Researcher: The target is transcription elongation factor SPT4 from Macaca fascicularis.

Target sequence: ALETVPKDLRHLRACLLCSLVKTIDQFEYDGCDNCDAYLQMKGNREMVYDCTSSSFDGIIAMMSPEDSWVSKWQRVSNFKPGVYAVSVTGRLPQGIVRELKSRGVAYKSRDTAIKT

Starting minibinder: NVFSKEDALNLVRRYEGILSKHPTLRRRMLKQIKEAIDRGPINYSLPFMFKFKELSEEEREIIISFIRDFAYAYQEKKAAAAQ

Folding the sequences together gives this model.
Amino acid sequence: ALETVPKDLRHLRACLLCSLVKTIDQFEYDGCDNCDAYLQMKGNREMVYDCTSSSFDGIIAMMSPEDSWVSKWQRVSNFKPGVYAVSVTGRLPQGIVRELKSRGVAYKSRDTAIKT
Amino acid sequence: NVFSKEDALNLVRRYEGILSKHPTLRRRMLKQIKEAIDRGPINYSLPFMFKFKELSEEEREIIISFIRDFAYAYQEKKAAAAQ
């Protein structure tokens, strides 16, 4: 199985489309496990910076989503097991948003307020 | 599901040494773990609702390390079951 958990506690970013949390190097080396077909971050460090954010709040382990109330609540039940942010500050560049729309990929901002 | 709740609580015990140095964080993490367990099945899905910009880098690392160790506990259970 693919290892999708962060390899380090530093240099973490959250994917702006699916909220997966990995290091910058992991995104560059492997891409986003959920979004690589669309965001094309693998091998492209500039794309990693464009499609991820270092400003995120909350953190979720999501390793076995099928009977989990957490994964349904966070709209991540269809994604690969991994570590996810609850809220990600920022938005995808408009060119990428247009490309996602042209391919029928739904994009909802994950920039939501956290109630603590 | 029973194993995921047990693993979360065992991980709290493993973290008590470092958490004792951060009493406000400890209280907030334990409250959220208890609330998640009490709400229903977690199945190795556990949230921590923190605004990371309000925390020190060390506090942020403790929270993320805990979550990662919880994810690893699932992987260990899955590997053992595959034997």
């Amino acid at each position: 199985a693919l290892e999708t958990v962060p390899k380090d506690l530093r240099h973490l970013r959250a994917c702006l489309l699916c909220s997966l949390v990995k290091t910058i190097d992991q995104f560059e080396y492997d891409g986003c496990d959920n979004c690589d077909a669309y965001l094309q971050m693998k091998g492209n460090r500039e794309m990693v910076y464009d499609c991820t954010s270092s400003s995120f709040d909350g953190i979720i382990a999501m390793m076995s989503p099928e009977d989990s109330w957490v994964s349904k609540w966070q709209r991540v039940s269809n994604f690969k097991p991994g570590v996810y942010a609850v809220s990600v500050t920022g938005r995808l560049p408009q060119g990428i948003v247009r490309e996602l729309k042209s391919r029928g990929v739904a994009y909802k901002s994950r920039d939501t307020a956290i109630k603590t | 599901n029973v194993f995921s709740k047990e693993d979360a609580l065992n991980l709290v015990r493993r973290y008590e040494g470092i958490l004792s140095k951060h009493p406000t964080l400890r209280r907030r993490m334990l409250k959220q773990i208890k609330e998640a367990i009490d709400r229903g099945p977690i199945n190795y899905s556990l949230p921590f609702m923190f605004k990371f910009k309000e925390l020190s880098e060390e506090e942020r690392e403790i929270i993320i390390s805990f979550i990662r160790d919880f994810a690893y506990a699932y992987q260990e259970k899955k590997a053992a079951a595959a034997q």

Modeller: All structures and binding effects here are computed estimates, untested by experiment.

Researcher: What do the binder mutations R39Y, I67M and R68Y do together?

Modeller: They are predicted to be neutral, so the starting design remains the reference. Y39 touches target W69, as arginine did, while M67 keeps target I59 and A61 but trades V83 for I60. Y68 exchanges hydrogen bonds to the target's P6 and K7 backbone for one to V21.

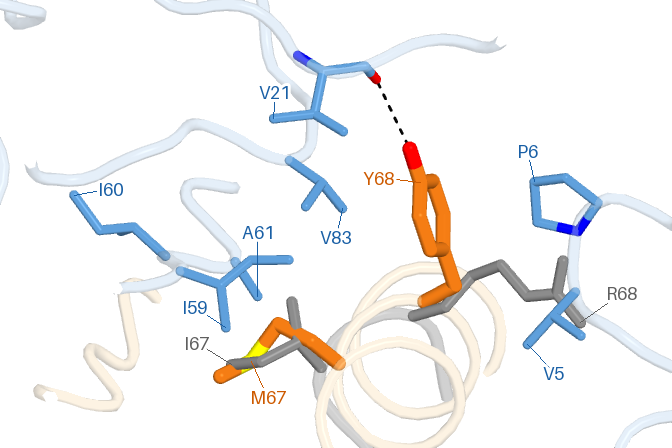
R68Y and I67M, with old side chains gray, new ones orange, and target residues including P6, V21 and I59 blue. Dashes in these pictures mark polar contacts in a single prediction; the description keeps to bonds found in a majority of the models.

Researcher: What about R39E, Y44N and F48P?

Modeller: This variant is expected to be a much weaker binder. The pose shifts, and binder residues 46 and 48 lose their backbone hydrogen bonds with target A61 and I59. Proline lacks an amide hydrogen and plausibly disrupts this strand pairing, though its effect is not isolated.

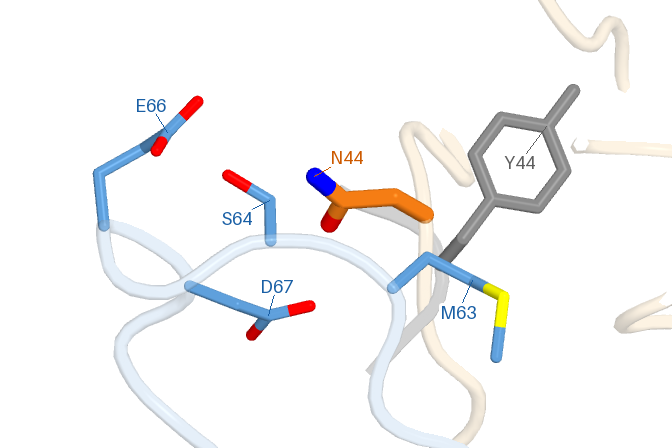
Y44N beside target M63, S64 and D67.

Researcher: And R28Q, in the binder's second helix?

Modeller: It is predicted to impair binding. Arginine only grazes target T116, and glutamine has no steady partner. So small a local change does not explain the result.

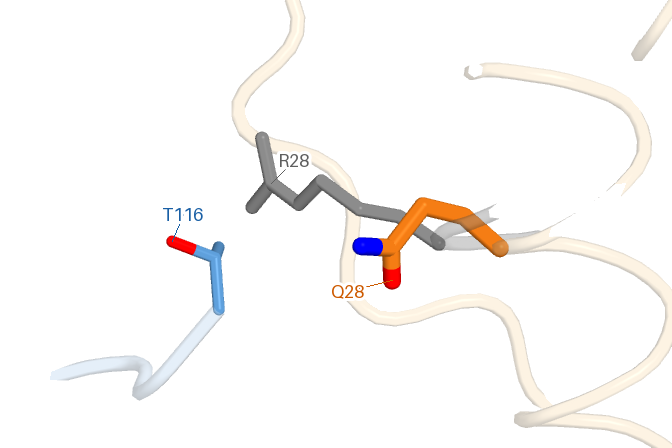
R28Q with target T116.

Researcher: How does S45A, in the binder's strand, fare?

Modeller: Predicted binding is about the same. Alanine gives up serine's hydrogen bond to target S68 but stays against V70 and meets M62, suggesting the hydroxyl is dispensable.

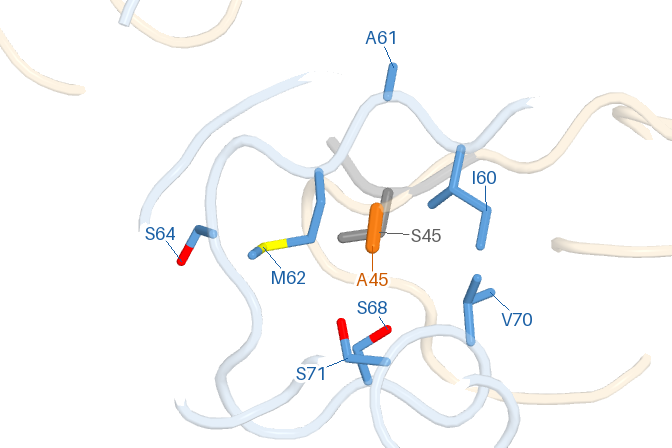
S45A among target M62, S68 and V70.

Researcher: What does F48L do, further along that strand?

Modeller: It is computed to be favorable, and this variant becomes the reference. Leucine keeps the backbone hydrogen bond with target I59 while losing the ring's contact with it, and binder F70 gains contact with target A61. An aromatic ring seems unnecessary here, though the source of the gain is unclear.

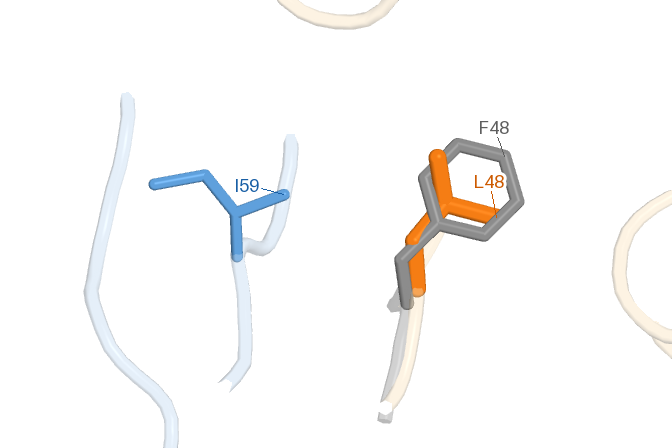
F48L next to target I59.

Researcher: With L48 in place, what about E57Q?

Modeller: The mutation is predicted to be neutral and is not kept. This position in the binder's third helix goes from brushing target R10 to brushing L9, consistent with a peripheral role.

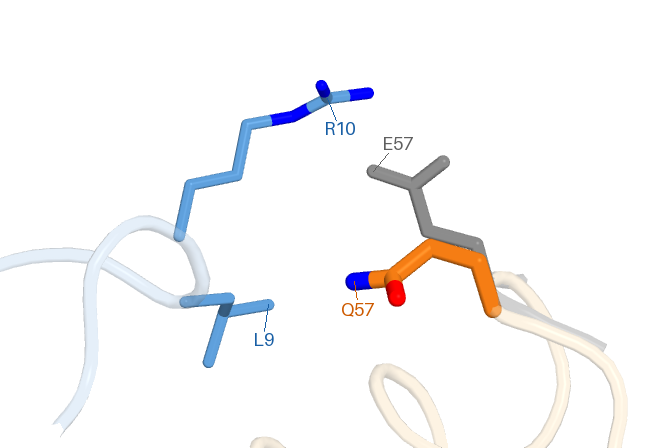
E57Q near target L9 and R10.

Researcher: And Q32T, L46V and E57S together?

Modeller: That is a far poorer predicted binder. Binder positions 32 and 57 lose faint contacts with target T116 and R10, while V46 retains the backbone pairing with target A61. Nearby, binder P47 and M49 lose target I60 and I114, respectively. Valine's branching close to the backbone might disturb the strand's fit, but no single mutation can be blamed.

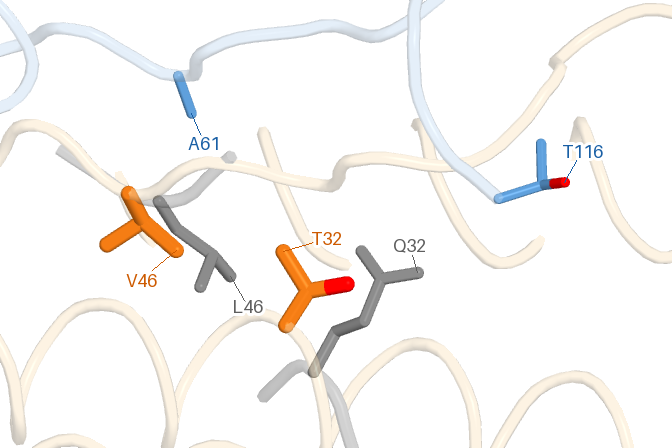
L46V and Q32T with target A61 and T116.

Researcher: What happens with I67G in the third helix?

Modeller: It is predicted to be deleterious. Isoleucine rests against target I59, A61 and V83, which glycine hardly reaches. Removing the side chain probably leaves this hydrophobic patch poorly covered, and glycine may also loosen the helix.

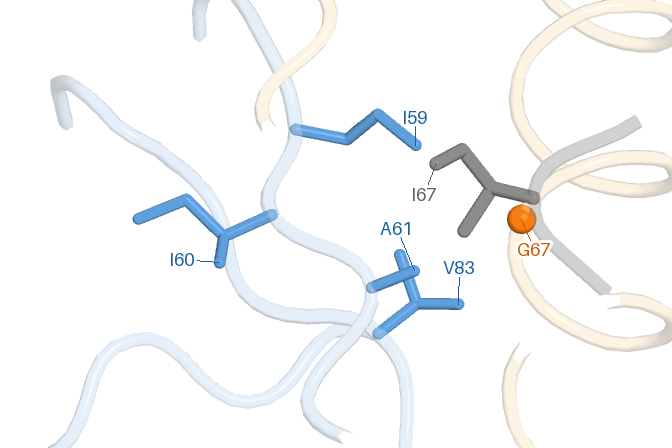
I67G facing target I59, A61 and V83.

Researcher: How about M49H, in the loop after the strand?

Modeller: The variant is expected to be a weaker binder. Methionine reaches target W73, V86 and I114, whereas histidine misses I114, and binder K51 also loses contacts. A flexible, nonpolar chain seems to suit this surface better than a polar ring.

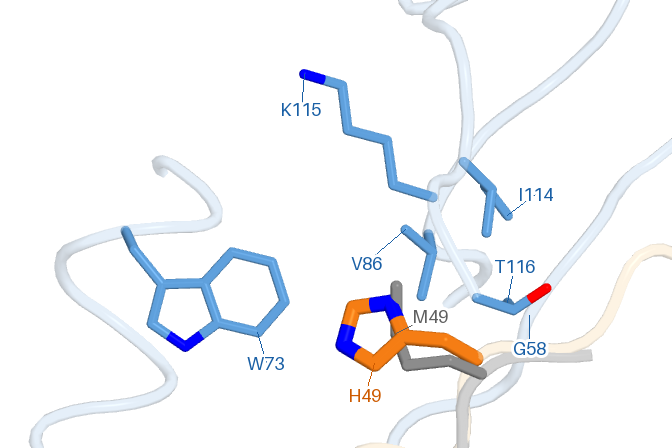
M49H among target W73, V86 and I114.

Researcher: What does R39S do in the second helix?

Modeller: It leaves predicted binding essentially unchanged. Serine loses arginine's contact with target W69, so that contact appears to contribute little.

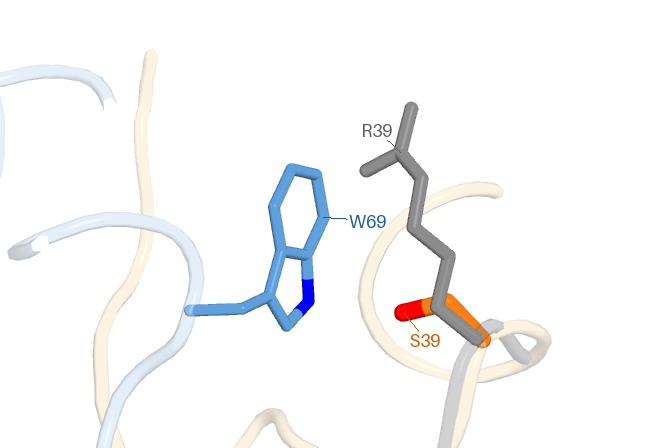
R39S with target W69.

Researcher: And R68I in the third helix?

Modeller: This mutation is predicted to improve binding and joins F48L in the reference. Arginine touches target V5 and donates hydrogen bonds to the backbone of P6 and K7. Isoleucine forgoes those bonds and lies against V5 and P6. Nonpolar contact may compensate, since exposed hydrogen bonds compete with water.

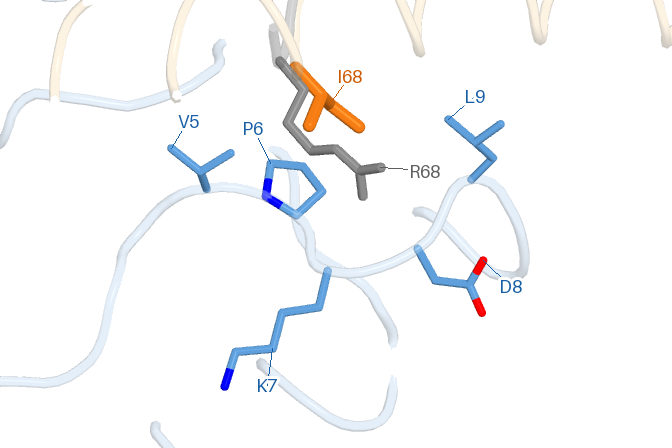
R68I beside target V5, P6 and K7.

Researcher: What about Q75F, further along that helix?

Modeller: It is computed to be neutral and is not carried forward. Glutamine has no steady partner in the reference, while phenylalanine reaches target L2, V5, M63 and P81. Extra contacts alone do not guarantee a better prediction.

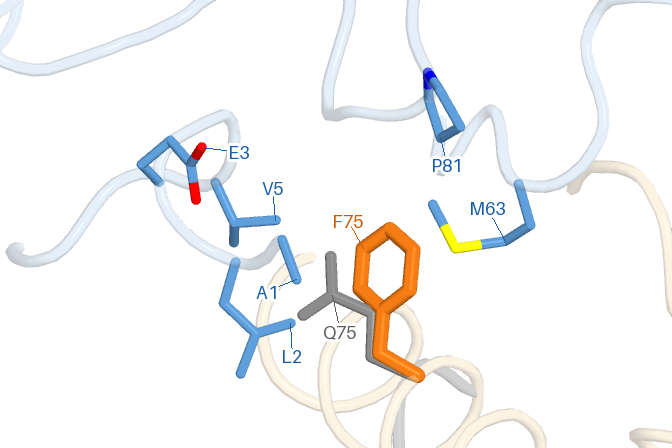
Q75F among target L2, V5, M63 and P81.

Researcher: How do K51N, I68M and Y72T fare?

Modeller: Together they are computed to be unfavorable. Binder K51 lies against target D57, I114 and T116, but asparagine only skims D57 and T116. M68 trades target V5 and P6 for L2, L12 and V83, and T72 loses tyrosine's contact with V5. Any of these changes could contribute.

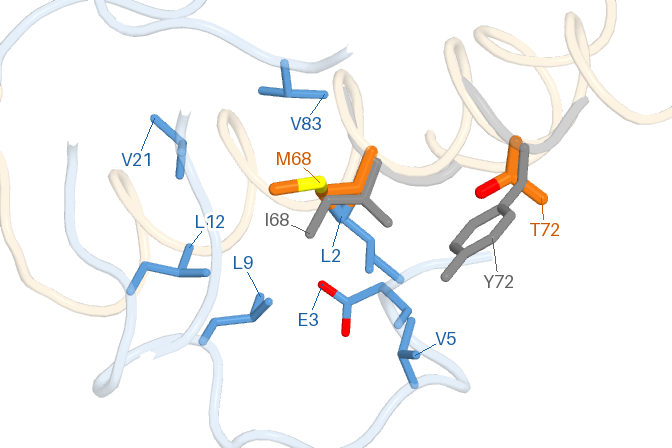
I68M and Y72T with target L2, V5, L12 and V83.

Researcher: What does R39V do?

Modeller: It is predicted to be neutral, so the reference stands. Like serine, valine loses the contact with target W69 at no apparent cost.

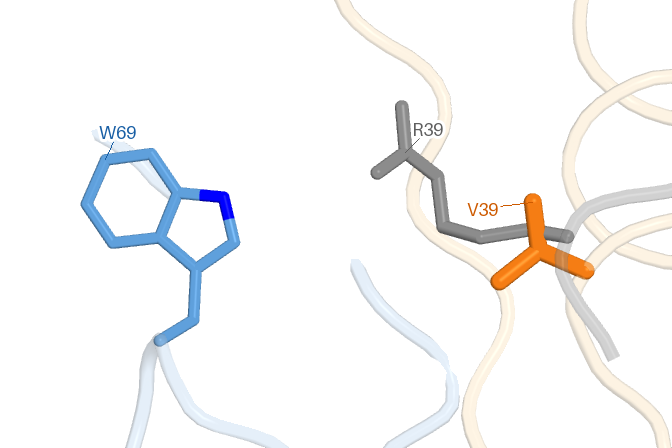
R39V with target W69.

Researcher: And P41E, I68R and F70Y?

Modeller: This variant is expected to be a stronger binder and becomes the reference. In the loop before the binder's strand, P41 has no steady partner, whereas glutamate hydrogen-bonds to target S68 and touches V70. The restored R68 meets target V5, P6 and L9 and bonds to the P6 backbone. Y70 lies against target A61 and M63, as phenylalanine did. The new loop contacts could explain the gain, but the mutations are not separated, so this does not show that arginine beats isoleucine.

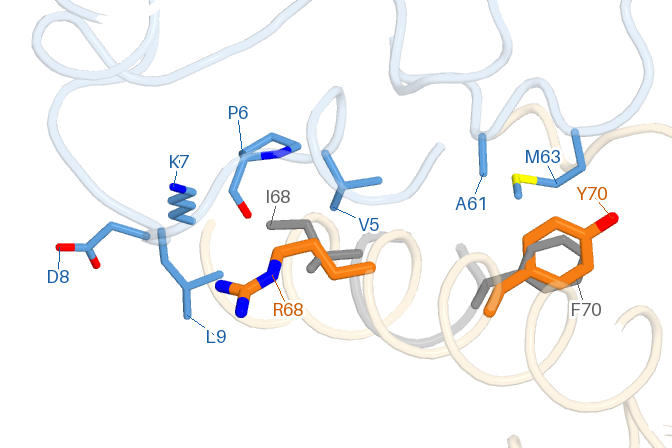
I68R and F70Y with target V5, P6, L9, A61 and M63.

Researcher: What about K51Y, E57W and I67T?

Modeller: The combination is predicted to impair binding. Y51 adds a hydrogen bond to the target's I114 backbone, and W57 settles against target R10. T67 still touches target I59, A61 and V83, but brings a hydroxyl to that nonpolar patch. This may be costly, as may binder E61 and I64 losing target L9, though neither effect is isolated.

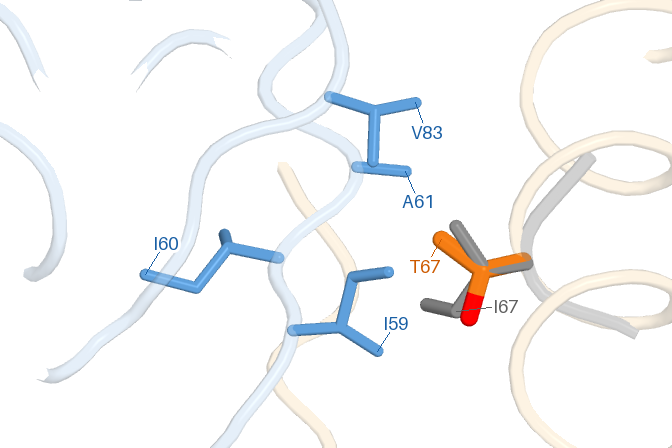
I67T facing target I59, A61 and V83.

Researcher: Which design is best overall?

Modeller: The one carrying P41E, F48L and F70Y, with arginine back at position 68. It is a far better predicted binder than the start, and its interface is modeled with confidence.

Its sequence: NVFSKEDALNLVRRYEGILSKHPTLRRRMLKQIKEAIDRGEINYSLPLMFKFKELSEEEREIIISFIRDYAYAYQEKKAAAAQ

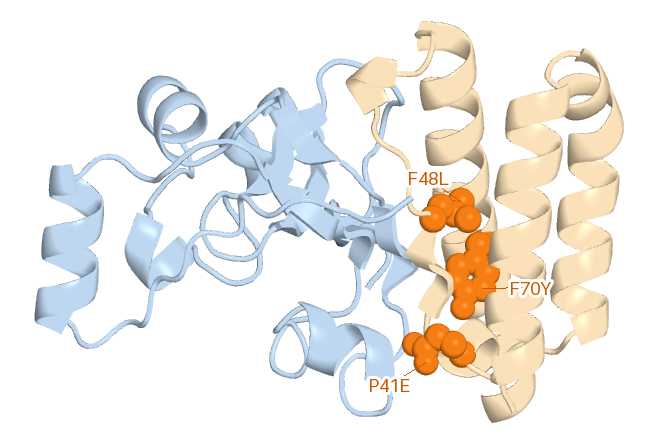
The final complex, with the target pale blue, the binder pale orange and side chains that differ from the start as orange spheres.

Researcher: What does this target want from a binder?

Modeller: The predictions favor an extended segment whose backbone, at binder positions 44, 46, 48 and 50, pairs with the target from G58 to S64. Leucine is preferred to phenylalanine at 48, and methionine to histidine at 49, against target W73, V86 and I114. Binder K51 and F52 extend the interface around target D57.

In the third helix, they favor a substantial hydrophobic side chain at 67, covering target I59, A61 and V83. Position 68 meets target V5 and P6 in both improving variants there, as isoleucine alone or as arginine alongside E41 and Y70. Binder position 39 is tolerant, and 45 and 75 accept alanine and phenylalanine, respectively, without gain.

The predictions argue against glycine at 67, histidine at 49 and glutamine at 28. From combined mutations only, they also caution against proline at 48, valine at 46 and a polar side chain at 67.